# Shaping a nanobody against a plasmid stabilization protein

An arginine stands out at this site, a long, charged side chain beside a hydrophobic patch where a strand meets two helices. The target is a plasmid stabilization protein from Alphaproteobacteria, and the binder is a nanobody. Every structure and outcome here is a model's prediction, untested in the laboratory.

Target sequence: MTYTVIFSFEARMDLADLFDYLAEKAGEDFAQAYIRKIIDHCHRFDMFPRRGTLRDDIEPGLRLVGYRRRATIAFRVEEHTVTIARILYGGKSLGGPDDAEEDDDLL

Starting nanobody: QVQLVESGGGLVQPGRSLRLSCAASGYTYFFFLMAWYRQAPGKQRELVASIFGKDQTYYADSVKGRFTISRDNGKNTVYLQMNSLKPEDTAVYYCNVNRNRYWGQGTQVTVSS

Computed backbone of the complex, before any changes:
Amino acid sequence: MTYTVIFSFEARMDLADLFDYLAEKAGEDFAQAYIRKIIDHCHRFDMFPRRGTLRDDIEPGLRLVGYRRRATIAFRVEEHTVTIARILYGGKSLGGPDDAEEDDDLL
Amino acid sequence: QVQLVESGGGLVQPGRSLRLSCAASGYTYFFFLMAWYRQAPGKQRELVASIFGKDQTYYADSVKGRFTISRDNGKNTVYLQMNSLKPEDTAVYYCNVNRNRYWGQGTQVTVSS
């Protein structure tokens, strides 16, 4: 069974904001490549989408999965649809001192 | 550097149609969110329609059912088909890419008897 992957309005805005952030921090070429890749990654949820950590404590049915250690994809799986709810980026890593180089770790 | 060029605006009678086009030139970007905004004199610019990726669309309630946004897959061109035009649709229409990044110069649409 193949699911239809859609991006919520909020997730589309998150991606635009992330583009702006990455373009400022690392240049537009990097930002373009990153956004293209994370969007492509989300579209692969069309098969076997029940992955990541279920976080019913935040919202019923919400799932979280990491992307390249810096981003979190929040999504829900329904009968025929995967809805990308949010794309969250940044902040300090939970990995401790080895993540202290914030610019390098964030990119 | 990205440049957005709108075309297709003009003066038309109520009930008629117009088709706006926006072509990007210059450096090639991945354009993942393309949109049309409009601004009437003395009013704030408002989102009219957007298309995310290939075909995930959004429409303001005031235009839903009358306007259709589309894009050429593999090209950096976005379109707005405007049917059943009303005087309230009179505005400068702006092409936008990636929300906060790239704006066109605008094209005037005037709907008047």
């Amino acid at each position: 069974m193949t699911y239809t992957v859609i991006f919520s309005f909020e997730a589309r805005m998150d991606l635009a904001d992330l583009f702006d952030y990455l373009a400022e921090k690392a240049g537009e070429d990097f930002a373009q490549a990153y956004i293209r890749k994370i969007i492509d990654h989300c579209h692969r949820f069309d098969m076997f989408p029940r992955r990541g950590t279920l976080r019913d404590d935040i919202e019923p049915g919400l799932r979280l999965v990491g992307y390249r250690r810096r981003a979190t994809i929040a999504f829900r799986v329904e009968e025929h649809t995967v809805t990308i709810a949010r794309i969250l980026y940044g902040g300090k890593s939970l990995g401790g001192p080895d993540d202290a180089e914030e610019d390098d770790d964030l990119l | 550097q990205v440049q957005l060029v709108e075309s297709g605006g003009g003066l038309v009678q109520p009930g008629r149609s117009l088709r706006l086009s926006c072509a990007a030139s210059g450096y090639t970007y991945f354009f993942f969110l393309m949109a049309w905004y409009r601004q009437a004199p003395g009013k704030q610019r408002e989102l009219v329609a957007s298309i995310f990726g290939k075909d995930q669309t959004y429409y303001a309630d005031s235009v839903k059912g009358r306007f259709t946004i589309s894009r050429d897959n593999g090209k950096n061109t976005v379109y707005l088909q405007m049917n059943s035009l009303k005087p309230e649709d009179t505005a400068v229409y702006y092409c936008n890419v990636n929300r906060n990044r790239y704006w066109g110069q605008g094209t005037q649409v005037t709907v008047s008897s």

Numbering runs sequentially along each chain and follows no antibody scheme. Each step edits the reference, meaning the best design so far. Edited residues always belong to the binder, and the residues they touch belong to the target.

## 1. Y29→F and F32→V

In CDR1, Y29 hydrogen-bonds to target E28, while F32 rests against L15, A16, F19, I35 and I39. The variant is far inferior by the score. F29 shifts to Q32, and V32 only grazes I35. Valine is probably too small to cover this hydrophobic patch, though the lost hydroxyl at 29 may also matter.

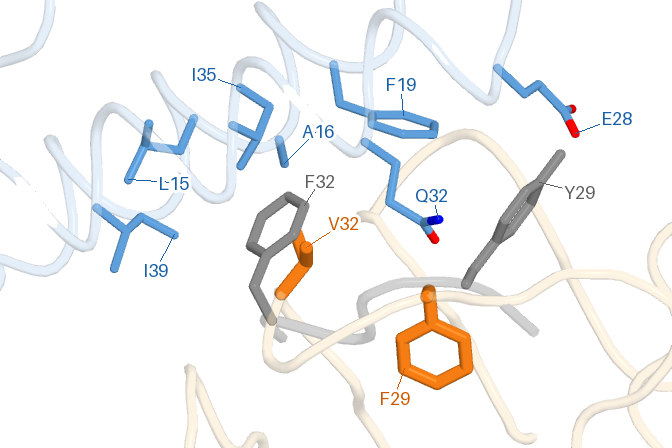
F32→V and Y29→F, with old side chains gray, new ones orange, and target residues including F19, E28 and I35 blue. Throughout, dashed lines are the polar contacts of just the one model drawn; the description keeps to bonds found in a majority of the models.

## 2. F30→W and R101→K

F30 lies against target Q32, I35, R36 and I39, and its backbone hydrogen-bonds to Q32. In CDR3, R101 touches F19 and forms salt bridges with D20 and E28. These edits are predicted to weaken binding. W30 loses I35 and the hydrogen bond, and K101 finds no lasting partner. Keeping the charge may not replace arginine's reach and broad guanidinium group.

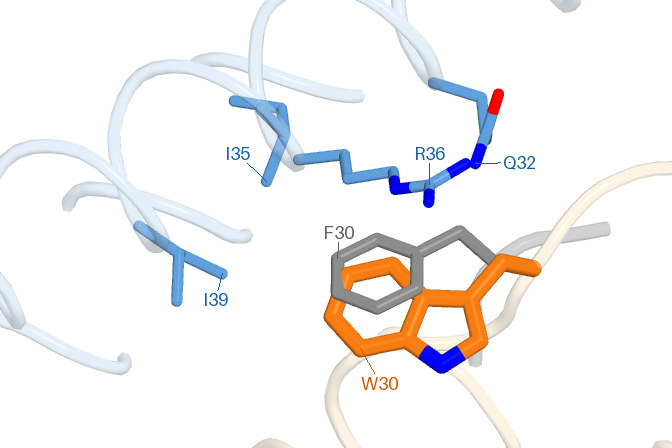
F30→W beside target Q32, I35, R36 and I39.

## 3. L33→N and F52→Y

L33 brushes target R12 and M13, while F52 in CDR2 nestles among F7, R12, L15 and I39. Predicted binding weakens sharply, and the binder cannot be placed reliably. Burying tyrosine's hydroxyl could be costly, but there are no dependable contacts to confirm this.

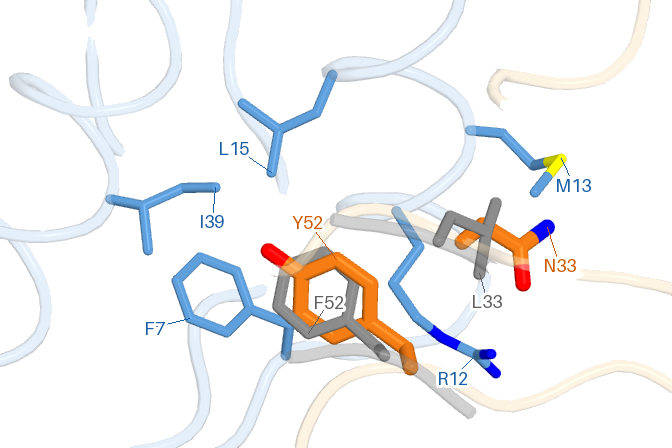
F52→Y and L33→N with target F7, R12, M13, L15 and I39.

## 4. F30→K and Q56→M

F30 leans on the target helix carrying I35 and R36. In CDR2, Q56 touches I6 and hydrogen-bonds to the strand backbone at V5 and F7. By the score, the result is much inferior. K30 keeps only its backbone bond, while M56 trades hydrogen bonds for packing against I6, F7 and R12. Lysine plausibly suits neither the helix's isoleucines nor its positive R36.

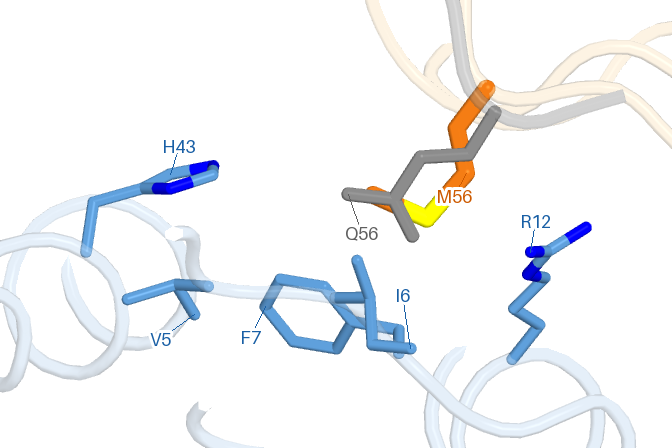
Q56→M near target V5, I6, F7 and R12.

## 5. F52→Y and R101→I

F52 occupies the pocket by target F7 and L15, and R101 pairs with D20 and E28. A large weakening of binding is predicted, with no trustworthy pose. Tyrosine is the common suspect with step 3, although isoleucine also removes a charge facing acidic residues.

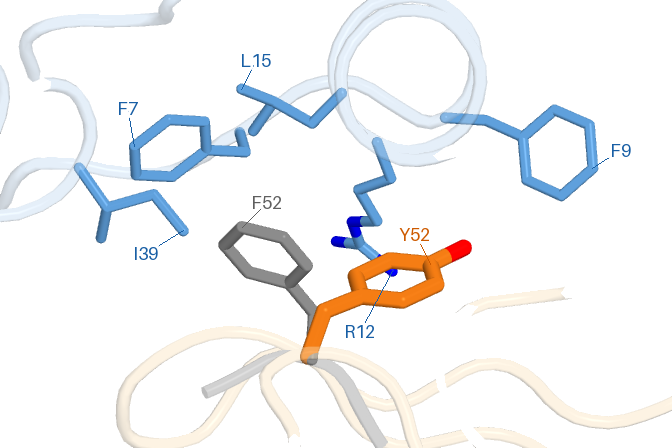
F52→Y laid onto the earlier pose, amid target F7, R12, L15 and I39.

## 6. Y27→R and F52→I

Y27 hydrogen-bonds to target D29, and F52 spans F7, R12, L15 and I39. This pair proves far inferior by the score. R27 has no stable partner, and I52 retains only F7 and R12. A shorter, branched side chain seems unable to reach across the pocket.

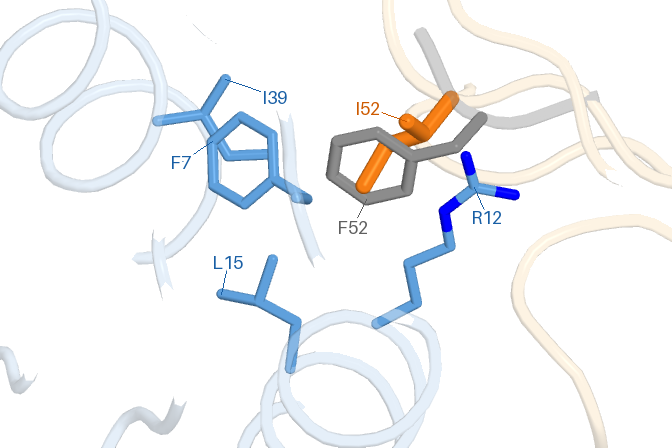
F52→I with target F7, R12, L15 and I39.

## 7. F52→W and R99→V

F52 sits in its pocket, while R99 lies along target M13 and A16 and forms a salt bridge with D17. Binding is predicted to weaken greatly. W52 keeps the same partners, and V99 keeps the packing without the salt bridge. Tryptophan's bulk or the lost charge could be responsible; the contacts do not settle it.

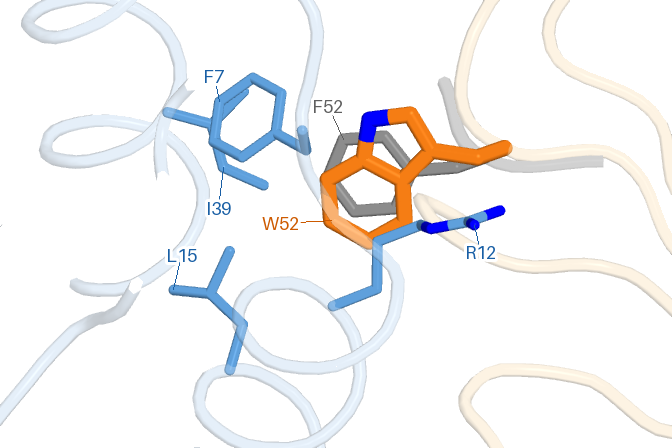
F52→W among target F7, R12, L15 and I39.

## 8. F32→I, L33→S and N100→L

F32 bridges both target helices, L33 skims R12 and M13, and N100 just reaches D20. The design is markedly inferior by the score, and its placement is uncertain. As in step 1, losing the ring at 32 is a plausible cause.

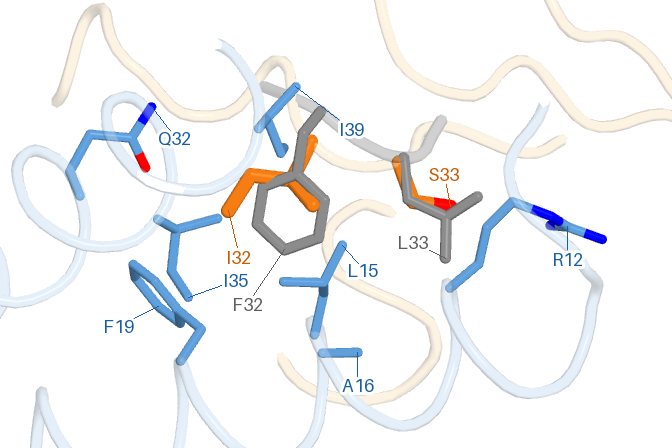
F32→I and L33→S near target R12, L15, F19 and I35.

## 9. T28→I and F30→L

T28 grazes target Q32, and F30 contacts Q32, I35, R36 and I39. Together the edits are predicted to strengthen binding, and both enter the reference, the first to be kept. Neither I28 nor L30 holds a steady contact in this model, so the contacts leave the gain unexplained.

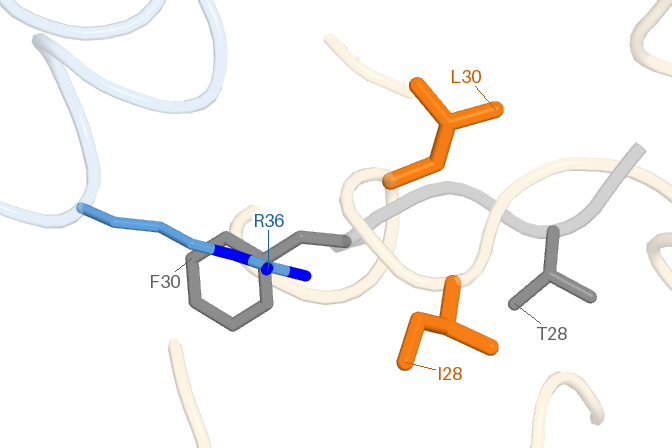
F30→L and T28→I near target R36, with the old binder laid onto the new pose.

## 10. Q56→D and T57→D

Q56 hydrogen-bonds to the target strand, and T57 makes a backbone hydrogen bond with R12. The score rates the variant far inferior. D56 gains a salt bridge to R12 but leaves the strand, and D57 only brushes R12. One charge pair apparently cannot repay those losses, and adjacent carboxylates may also repel each other.

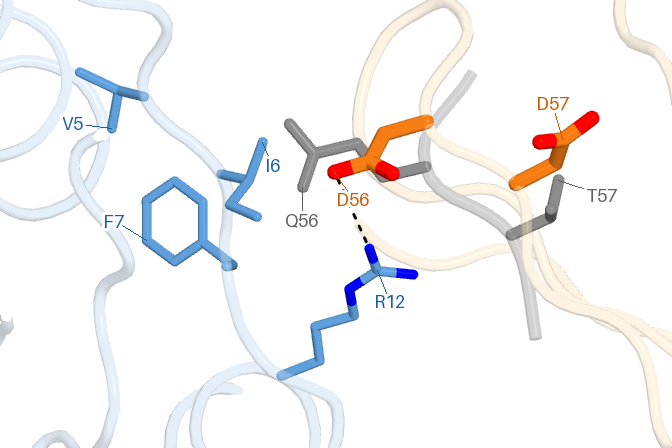
Q56→D and T57→D beside target V5, I6, F7 and R12.

## 11. F32→L, F52→Y and N98→H

F32 now covers target A16, F19, I35 and I39, F52 fills its pocket, and N98 lightly meets A16, F19 and D20. The edits are expected to weaken binding substantially. No reliable pose emerges, perhaps because both central phenylalanines change at once.

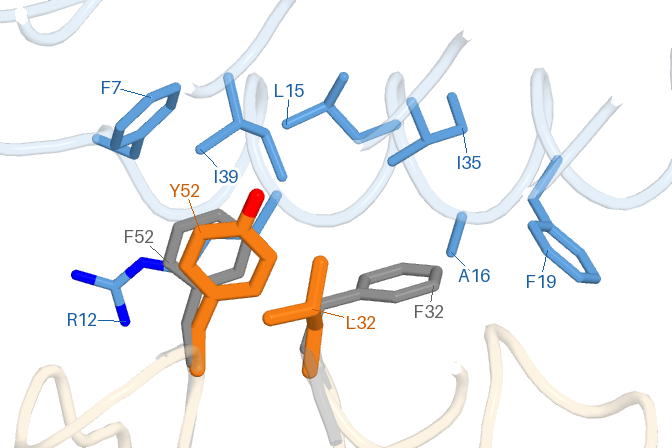
F52→Y and F32→L laid onto the earlier pose, with target F7, R12, F19 and I39.

## 12. Y29→E, F32→L and F52→I

Y29 rests on target Q32, while F32 and F52 both meet I39. Predicted binding is much weaker, and the model cannot settle on a pose. Leucine and isoleucine preserve hydrophobicity, so ring shape may matter, though the new charge at 29 confounds that reading.

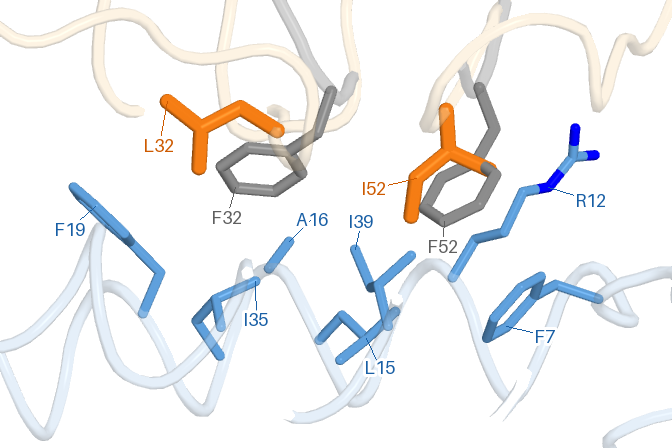
F52→I and F32→L with target F7, L15, F19 and I39.

## 13. G53→L and Y58→N

G53 has no regular partner, and Y58 lies against target F9. The variant is about level by the score, so the reference stands. L53 reaches I39 as binder F52 loses it, which may amount to an even exchange. N58 still contacts F9, suggesting that a ring is dispensable at 58.

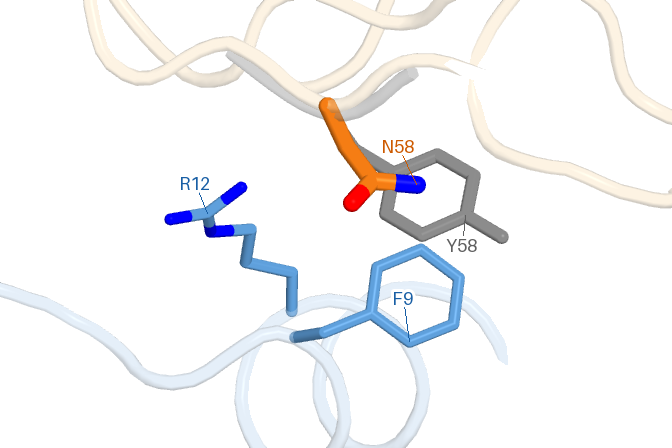
Y58→N beside target F9 and R12.

## 14. Y58→N and R99→G

Y58 touches target F9, while R99 contacts M13 and A16 and pairs with D17. This design is superior by the score and becomes the reference.

N58 keeps F9, and G99 merely skims A16 and D20. The rest of CDR3 adjusts: binder N100 gains a backbone hydrogen bond with D20, binder Y102 reaches F19, and binder R101 meets A23 while giving up its D20 salt bridge. Glycine's flexibility may let the loop settle better, although neither edit is tested alone.

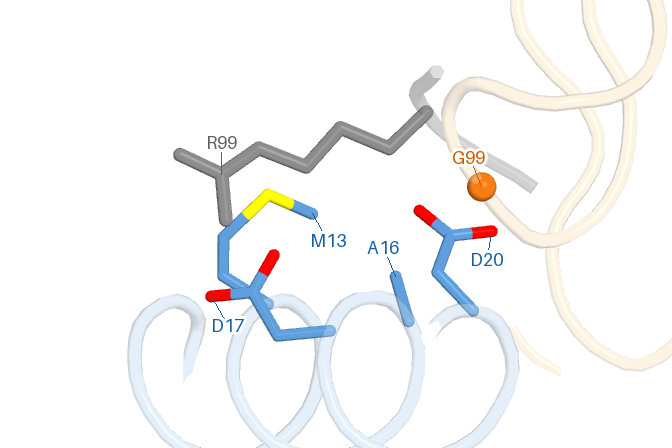
R99→G with target M13, A16, D17 and D20.

## 15. Y27→R and F52→L

Y27 now only brushes target E28 and Q32, whereas F52 still spans its pocket. A steep weakening of binding is predicted, and the pose becomes unreliable. Since Y27 makes so little contact, the smaller residue at 52 is the likelier cause.

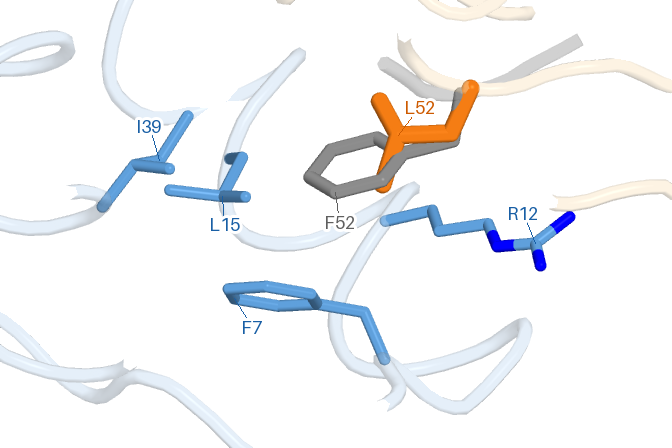
F52→L amid target F7, R12, L15 and I39.

## 16. Y29→V, Q56→I and G99→R

Y29 meets target Q32 through packing and a backbone hydrogen bond, Q56 bonds to the strand, and G99 grazes A16 and D20. The combination is far inferior by the score, with no dependable placement. Arginine may undo the CDR3 adjustment, or the β-branched residues may strain their loops.

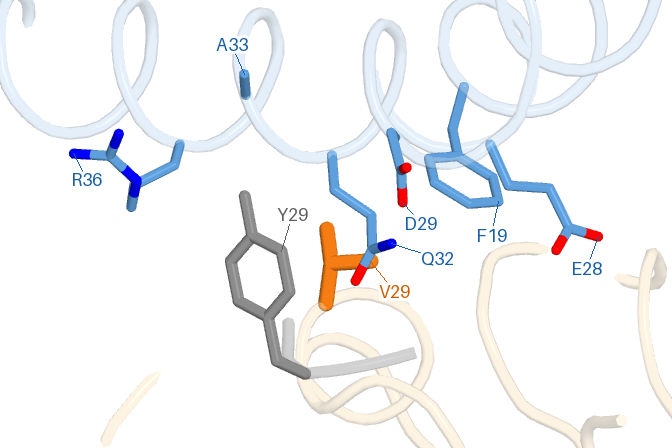
Y29→V laid onto the earlier pose, near target E28, D29 and Q32.

## 17. Y29→N and F52→L

Y29 contacts target Q32, and F52 contacts F7, R12, L15 and I39. Modelled binding weakens greatly, and the binder's position is unresolved. Leucine at 52 again looks suspect, now with a different accompanying edit from step 15.

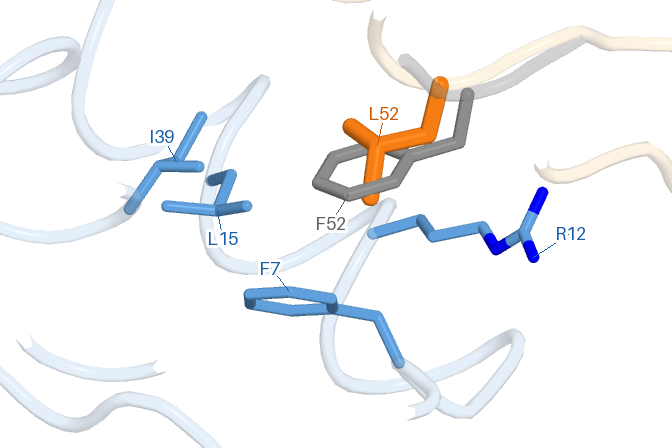
F52→L facing target F7, R12, L15 and I39.

## 18. L30→F, Q56→M and Y102→F

In the current reference, L30 touches target Q32, I35 and R36, with a backbone bond to Q32. Q56 bonds to the strand, and Y102 lies against F19 and E28, hydrogen-bonding to the latter. The edits are predicted to strengthen binding, and all three are carried forward.

The restored F30 reaches I39, M56 lies along I6 and F7, and F102 keeps its packing without the hydrogen bond. Nonpolar contact may outweigh the polar bonds lost, but no single edit can take the credit. Methionine's presence here suggests that K30 is the main liability in step 4.

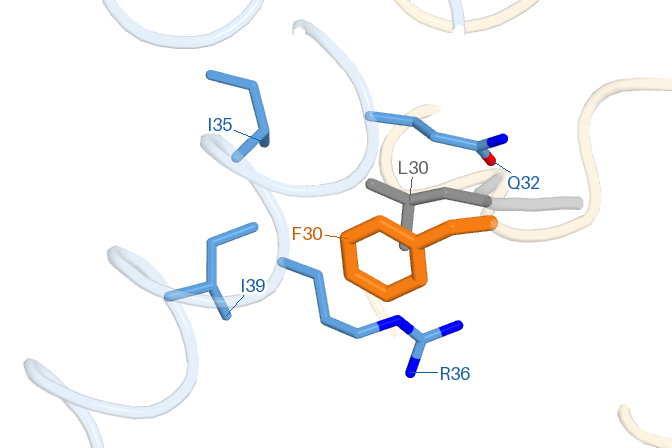
L30→F against target Q32, I35, R36 and I39.

## 19. F52→L and M56→W

F52 occupies its pocket, next to where M56 covers target I6 and F7. By the score this variant is greatly inferior, and it has no convincing pose. Extra bulk at 56 seemingly cannot compensate for a smaller residue at 52, and may add crowding.

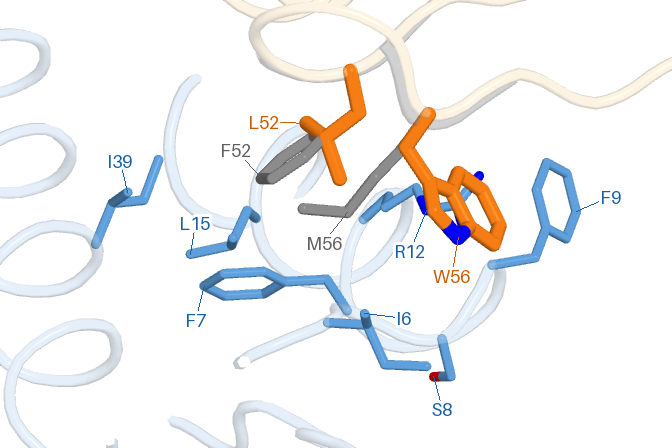
M56→W and F52→L laid onto the earlier pose, with target I6, F7, R12 and L15.

## The final design

The best design is the reference from step 18. It is far superior to the start by the score, and its interface is predicted with confidence. It carries T28→I, Q56→M, Y58→N, R99→G and Y102→F, with position 30 back at phenylalanine.

Final sequence: QVQLVESGGGLVQPGRSLRLSCAASGYIYFFFLMAWYRQAPGKQRELVASIFGKDMTNYADSVKGRFTISRDNGKNTVYLQMNSLKPEDTAVYYCNVNGNRFWGQGTQVTVSS

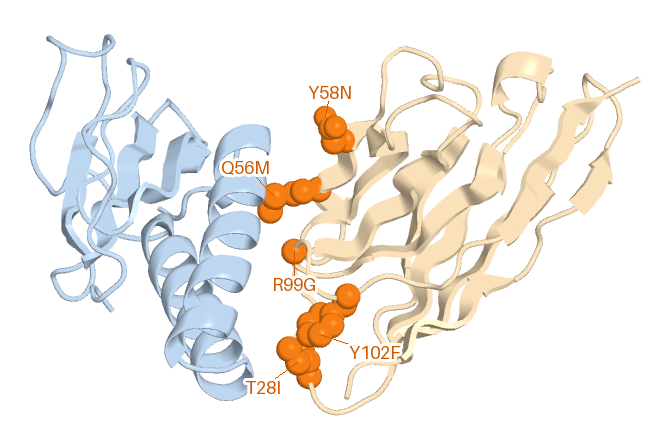
The final complex, with the target pale blue, the binder pale orange, and side chains that differ from the start as orange spheres.

## What this target wants

The predictions favor a core of binder phenylalanines. F52 fits among target F7, R12, L15 and I39, while F32 covers L15, A16, F19, I35 and I39. Every variant replacing either fares much worse, though always alongside other edits. Binder position 30 accepts phenylalanine or leucine beside the target's I35 and R36.

Around that core, the models favor methionine or glutamine at binder position 56 along the target strand, and retain tyrosine at 29 near target Q32. Asparagine suffices at 58 against target F9. In CDR3 they favor glycine at 99, an aromatic ring at 102 against target F19, and arginine at 101, which ends up pairing with target E24 and E28.

The predictions argue against shrinking binder position 32, making 52 smaller, larger or more polar, and placing lysine at 30. They also discourage aspartates at 56 and 57: the target's R12 appears better served by packing and a backbone hydrogen bond than by a salt bridge that costs contact with the strand.